The target is a bacterial Roadblock/LAMTOR2 domain-containing protein. Its site is a mostly helical surface that mixes hydrophobic and charged side chains, bordered by a strand and a loop.

Target sequence: MLPEALLDRIFQLSPRVRYAAVRVGTQLWVRQREGIANASAAETDRFEELLVNPALLTLVTQRGAIDCGGARCLLVRYGQCFQFVRAWADGHVSVALDPAADVIGLAGQLDGLLEGMAS

The starting design is a 76-residue minibinder: SNSLYNFMDDEAFKKRQKEGAQVVADDMMKKHPKKFDKKEFEEELKKTKDGVENAKTVAEFVKVLKDFRDYLFKDN

Co-folded model of the target and the binder:
């Protein structure tokens, strides 16, 4: 599935999706919901997705390889959002969710969506 | 060493980080060609890539990224 189509599917999961990014190799697709409070800047989003989120995901992946059945995703509560990060294809998917979201349910939906497309 | 939790020994990770740094740098120079002195910019990018390659701890790695971020987004 093309990254733009994946972004469409991610935003269709819930109006609580604030932002999503898909990285494949060195390419990055980013989408942000219009009119949200505290919207991030495009330039800093690229820094975070190309440098920061891969480092966090790598550490979690190394930890999961020891036991616990391996890492599935990383879910972080920041002051202004939940951030979901998961390995996908030759890269990752990152999704910012409104704090009011049913985050555990959405993480399960995101895992199911990405599992069906990653294989 | 702490190889179980030390991604500083992960060659694929370091390669990915250096590639990411190059992409971010290229984007910033393309969008803001007058913001940066070209010689200084190339030196900062090299410092970042060398820092990624040579960092021995998570704290050192975080500082490399923070310094690169601070340089790129100065005056933002």

The site's helical part runs from target Glu43 to Ile66, with Arg23, Gly25 and Thr26 alongside. Each trial changes the binder and is compared with the reference, the best design so far. Every structure here is a model, and every verdict on binding is a prediction drawn from it rather than a measurement.

## Trial 1: Y5F

Binder Tyr5, in the opening loop, rests against target Arg63. Would Y5F disrupt predicted binding?

Result: No, modelled binding looks undisturbed. Phe5 reaches target Leu59, Gln62 and Ile66 as well as Arg63, but the wider contact brings no clear benefit. The hydroxyl seems dispensable, and the reference stays.

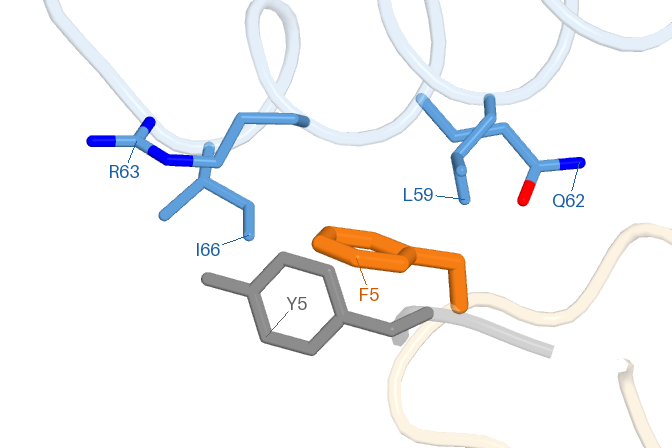
Y5F beside target Leu59, Gln62, Arg63 and Ile66, with the old side chain gray, the new one orange and target residues blue. Each close-up shows one of several predicted models, with close polar atoms joined by dashes; the text counts only contacts that most of the models share.

## Trial 2: L4D

In the same loop, binder Leu4 only grazes target Gln62. Is L4D expected to enhance or reduce affinity?

Result: It is expected to do neither. Asp4 makes no lasting target contact, so this position probably contributes little. The change is set aside.

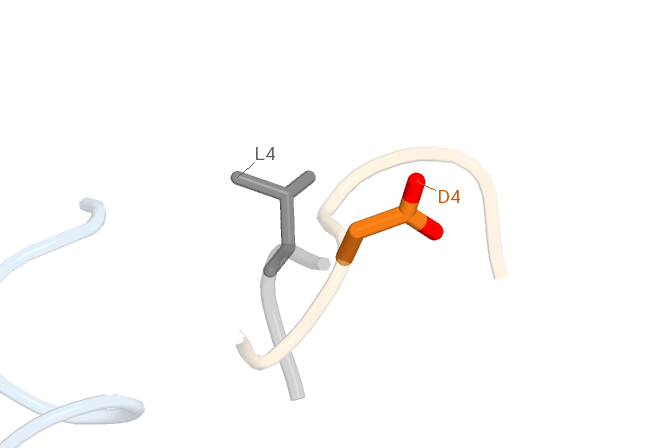
L4D, with no target residue near enough to draw.

## Trial 3: R69Y

Binder Arg69, on helix 3, lies against target Phe47 and forms a salt bridge with Glu48. Does R69Y weaken modelled binding?

Result: No, predicted binding looks unaffected. Tyr69 loses the bridge but meets target Thr44 and Phe47, so ring packing may compensate for the missing charge pair. The reference keeps Arg69.

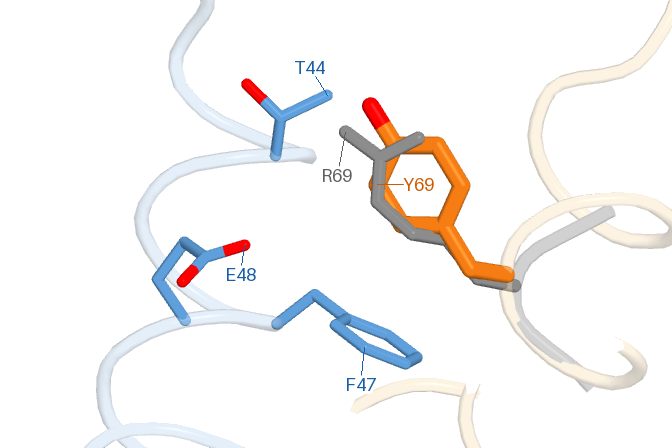
R69Y with target Thr44, Phe47 and Glu48.

## Trial 4: D27E

Binder Asp27, on helix 1, forms a salt bridge with target Arg46. Is D27E a predicted gain-of-affinity substitution?

Result: No, computed affinity is about unchanged. The longer Glu27 touches target Arg46 without the bridge, suggesting that this pairing is not decisive. Asp27 stays.

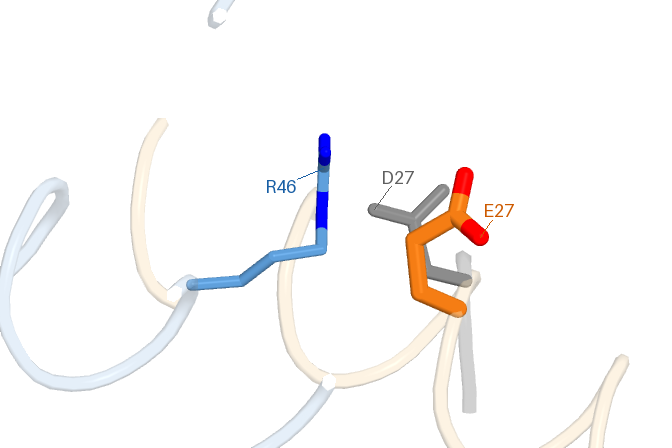
D27E next to target Arg46.

## Trial 5: Q17F

Binder Gln17, on helix 1, leans on target Leu51 and hydrogen-bonds to its backbone. Would you expect the Q17F variant to bind less or more avidly than the reference?

Result: More avidly, by prediction. Phe17 gives up the hydrogen bond but stays against target Leu51. Binder Phe7 gains contact with target Ala55, and binder Val24 with target Arg46 and Leu51. An aromatic ring probably suits this hydrophobic patch better than a polar amide, which is costly to remove from water. Q17F joins the reference.

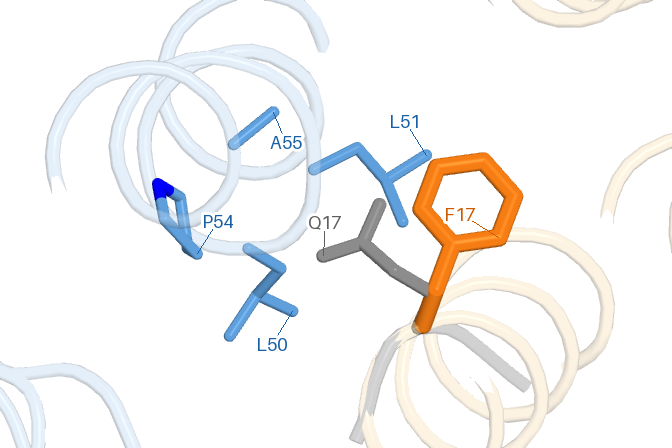
Q17F among target Leu50, Leu51, Pro54 and Ala55.

## Trial 6: Y5Q/R69L

Binder Tyr5 now contacts target Leu59, Gln62, Arg63 and Ile66, while binder Arg69 still meets target Phe47 and Glu48. Would Y5Q/R69L disrupt modelled binding?

Result: Yes, predicted binding is severely disrupted. The binder cannot be placed reliably, so there are no contacts to interpret. Losing a ring and a salt bridge together may be too much, but neither change can be blamed alone. Both are dropped.

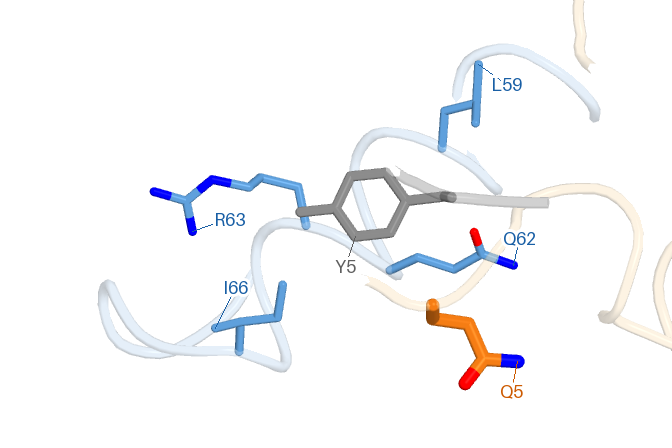
Y5Q, overlaid on the reference pose, near target Leu59, Gln62, Arg63 and Ile66.

## Trial 7: H32P

Binder His32, in the loop after helix 1, hydrogen-bonds to target Glu43. Is H32P expected to be affinity-enhancing or affinity-reducing?

Result: It is expected to be strongly reducing, and no trustworthy pose emerges. Proline cannot donate that bond, and it also restricts the backbone, which may distort the turn out of the helix. His32 stays.

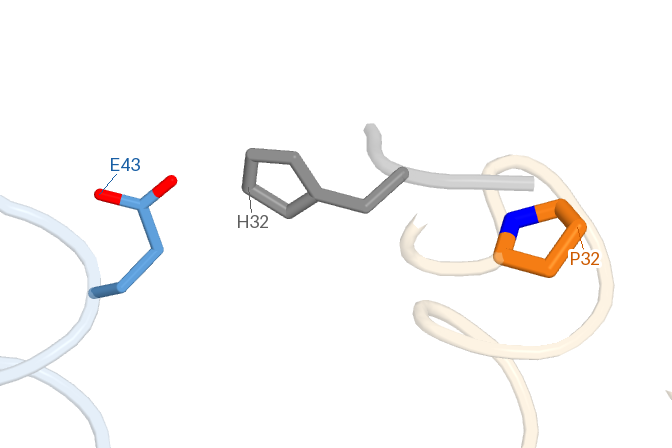
H32P, overlaid on the reference pose, beside target Glu43.

## Trial 8: E19L

Binder Glu19, on helix 1, just brushes target Thr26. Does E19L weaken predicted binding?

Result: No, it looks unaffected in the model. Leu19 is just as marginal a neighbour of target Thr26, so the hydrophobic side chain probably finds little to cover. The reference stands.

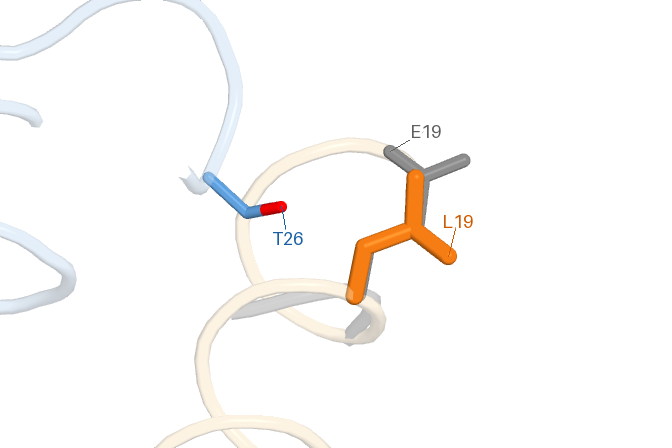
E19L near target Thr26.

## Trial 9: F7E/F13L

Binder Phe7, in the opening loop, covers target Ala55, Thr58 and Leu59. Binder Phe13, on helix 1, shares the first two of these partners. Does F7E/F13L bring a predicted gain in affinity?

Result: No, computed affinity falls sharply. Glu7 has no stable contact, and Leu13 keeps only target Thr58. Binder Asp10 also loses its hydrogen bond to target Gln62, and binder Phe61 its contact with target Ala55. Removing both rings probably uncovers a largely nonpolar surface, though their shares cannot be separated. Neither change is kept.

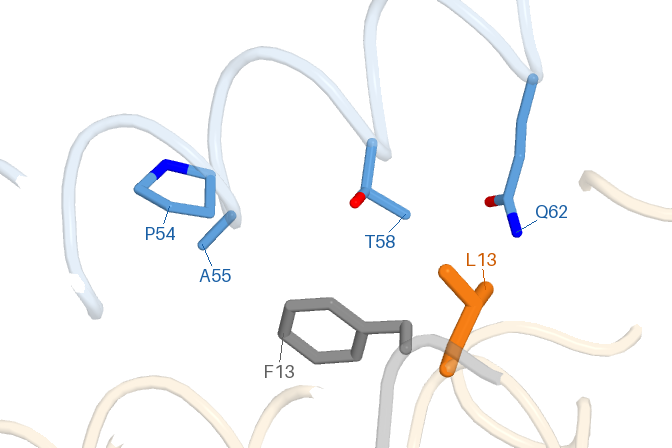
F13L with target Pro54, Ala55, Thr58 and Gln62.

## Trial 10: F17W

Binder Phe17 sits against target Leu51. Can you tell me whether the F17W variant is predicted to bind less or more avidly than the reference?

Result: About equally avidly, in the model. Trp17 keeps the packing and hydrogen-bonds to the backbone of target Leu51. Aromatic bulk therefore seems to matter more here than that bond, which glutamine also makes. Phe17 remains.

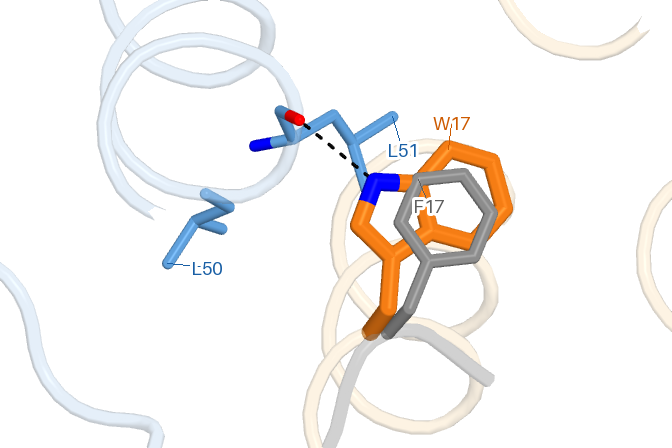
F17W beside target Leu50 and Leu51.

## Trial 11: Y5I/F7N

Binder Tyr5 and Phe7 together cover the target helix from Ala55 to Ile66, both touching Leu59. Would Y5I/F7N disrupt predicted binding?

Result: Yes, modelled binding is weaker. Ile5 only skims target Leu59 and Gln62, Asn7 finds no steady partner, and binder Asp10 loses its bond to target Gln62. The smaller side chains probably anchor the loop less well. The pair is discarded.

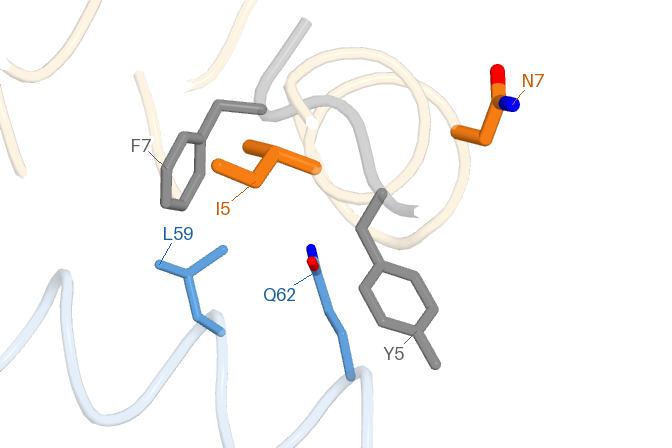
Y5I/F7N near target Leu59 and Gln62, with the old binder overlaid on the new pose.

## Trial 12: D10H/F17I

Binder Asp10, a loop residue, hydrogen-bonds to target Gln62, and binder Phe17 rests on target Leu51. Should we expect D10H/F17I to enhance or reduce affinity?

Result: A large reduction is expected. No dependable pose is available to explain it. Histidine might upset the loop's hydrogen bond, and branched isoleucine might replace the ring poorly, but neither is tested alone. The reference is unchanged.

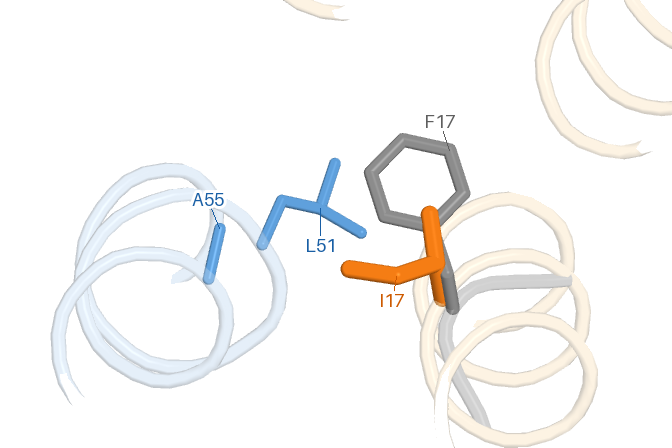
F17I, overlaid on the reference pose, near target Leu51 and Ala55.

## Trial 13: F7E/F73P

Binder Phe7 lies over target Ala55, Thr58 and Leu59, and binder Phe73, on helix 3, over target Glu43, Thr44 and Phe47. Does F7E/F73P weaken modelled binding?

Result: Yes, the predicted loss is large. Glu7 touches only target Gln62, and Pro73 makes no sustained contact. Packing is lost at both ends of the site, and proline may also unsettle the helix. Either change could dominate, and both are dropped.

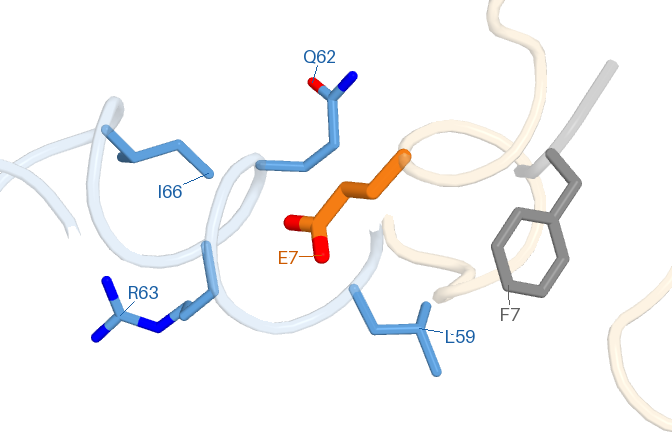
F7E near target Leu59, Gln62, Arg63 and Ile66, with the old binder overlaid on the new pose.

## Trial 14: A21S/F61Y

Binder Ala21, on helix 1, scarcely reaches target Leu51, while binder Phe61, on helix 3, presses on target Ala55. Is A21S/F61Y predicted to gain affinity?

Result: No, it reduces computed affinity. Ser21 remains marginal, while Tyr61 keeps target Ala55 and hydrogen-bonds to the backbone of target Leu51. These contacts do not explain the loss, though burying either new hydroxyl may cost more than the bond repays. Neither change is adopted.

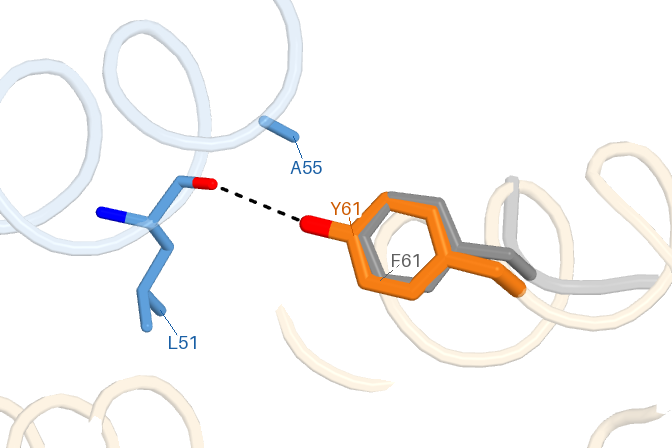
F61Y with target Leu51 and Ala55.

## Trial 15: D27E

In the reference carrying Phe17, binder Asp27 both touches target Arg46 and forms a salt bridge with it. Would you predict that the D27E variant binds less or more avidly in this setting?

Result: About equally avidly, by prediction. Glu27 again keeps the contact without the bridge, suggesting that either acid serves. Asp27 is retained.

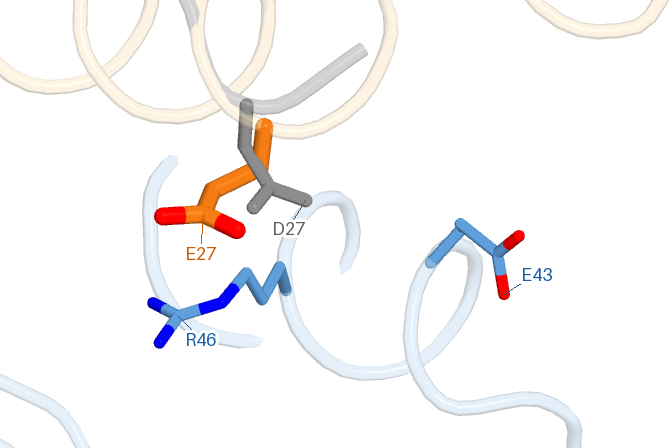
D27E beside target Glu43 and Arg46.

## Trial 16: Y5F/G20S

Binder Tyr5 meets target Leu59, Gln62, Arg63 and Ile66. Binder Gly20, on helix 1, lightly touches target Thr26, Leu50 and Leu51. Would Y5F/G20S disrupt modelled binding?

Result: No, it enhances predicted binding. Phe5 keeps the same partners, and Ser20 settles against target Leu50, which binder Val23 now leaves. Since Y5F is neutral in trial 1, serine filling a small gap is the likelier explanation, although G20S is not tested alone. Both changes enter the reference.

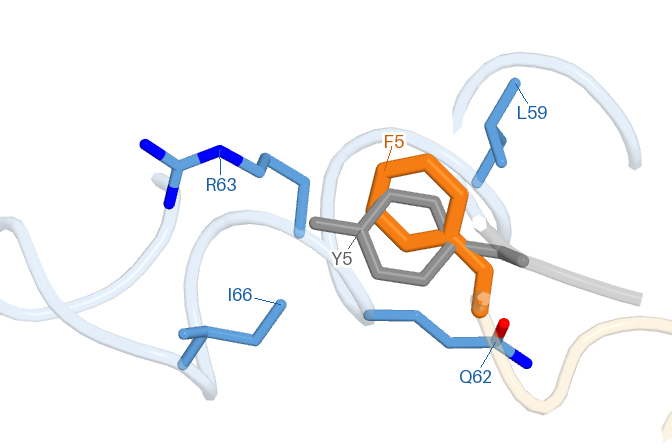
Y5F among target Leu59, Gln62, Arg63 and Ile66.

## Trial 17: L4D/R16Q

Binder Leu4 now has no stable target contact. Binder Arg16, on helix 1, touches target Gly25 and lies near the similarly charged target Arg23. Is L4D/R16Q expected to enhance or reduce affinity?

Result: It is expected to enhance it. Asp4 grazes target Ile66, Gln16 hydrogen-bonds to the backbone of target Gly25, and binder Ser20 gains a bond to the backbone of target Leu50. Relief of charge repulsion plausibly helps, given that L4D is neutral in trial 2, but R16Q is not isolated. Both changes are carried forward.

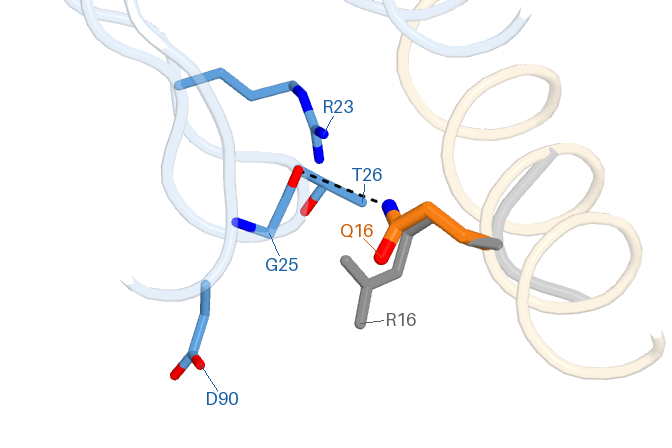
R16Q with target Arg23, Gly25, Thr26 and Asp90.

## Trial 18: H32F

Binder His32 now rests against target Glu43 as well as hydrogen-bonding to it. Does H32F weaken predicted binding?

Result: No, modelled binding looks unaffected. Phe32 keeps the packing without the bond, and binder Lys31 forms a salt bridge with target Glu43, perhaps compensating. Proline's effect in trial 7 thus seems more a matter of backbone shape than of the lost bond. His32 stays.

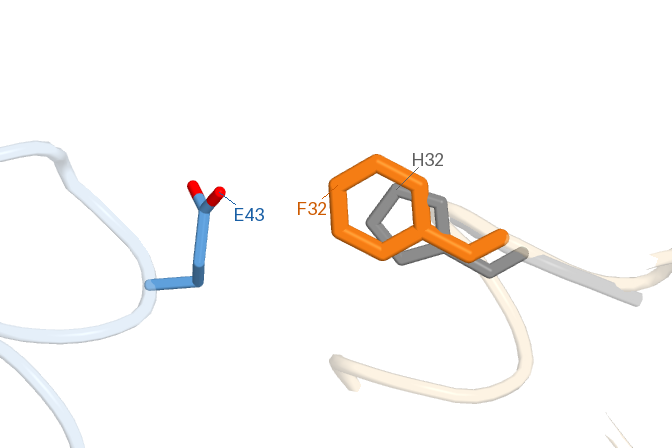
H32F next to target Glu43.

## Trial 19: F61N

Binder Phe61 reaches from helix 3 to target Ala55. Is F61N a predicted gain-of-affinity substitution?

Result: No, computed affinity drops. Asn61 loses steady touch with the target, and the opening loop rearranges, with binder Phe7 leaving target Ala55 and meeting Arg63 and Ile66. A small polar side chain probably cannot supply the ring's packing. With trial 14, this suggests a preference for nonpolar bulk. Phe61 is kept.

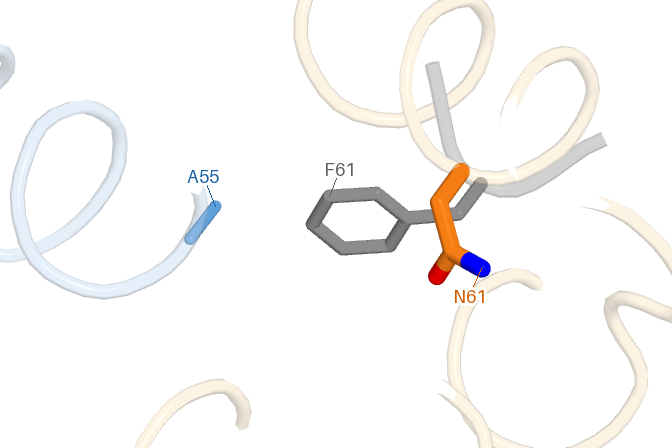
F61N near target Ala55.

## What the target wants

The best design carries L4D/Y5F/R16Q/Q17F/G20S. Its interface is confidently modelled, and its predicted binding is far better than the start's.

Final sequence: SNSDFNFMDDEAFKKQFKESAQVVADDMMKKHPKKFDKKEFEEELKKTKDGVENAKTVAEFVKVLKDFRDYLFKDN

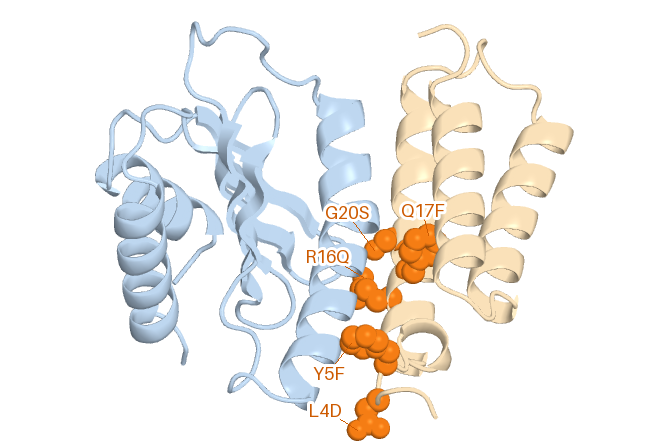
The final complex, with the target pale blue, the binder pale orange and side chains that differ from the start as orange spheres.

The predictions favor hydrophobic cover along the target's helical face. Binder Phe5, Phe7, Phe13 and Phe61 line the stretch from target Ala55 to Ile66. At binder position 17, phenylalanine or tryptophan suits target Leu51. Binder Val24, Leu65, Phe68, Leu72 and Phe73 surround target Phe47, though none is changed on its own.

Around that core, the predictions favor polar side chains with nearby partners: binder Asp10 at target Gln62, an uncharged Gln16 at target Gly25 near Arg23, and a small Ser20 at target Leu50. The evidence for each comes from paired changes. Binder positions 4, 19, 27 and 69 tolerate the single replacements tried, and an extra hydrogen bond is no guarantee of higher predicted affinity.

The predictions argue against stripping rings from the opening loop, making binder position 61 polar, and placing proline at binder position 32 or, less certainly, 73.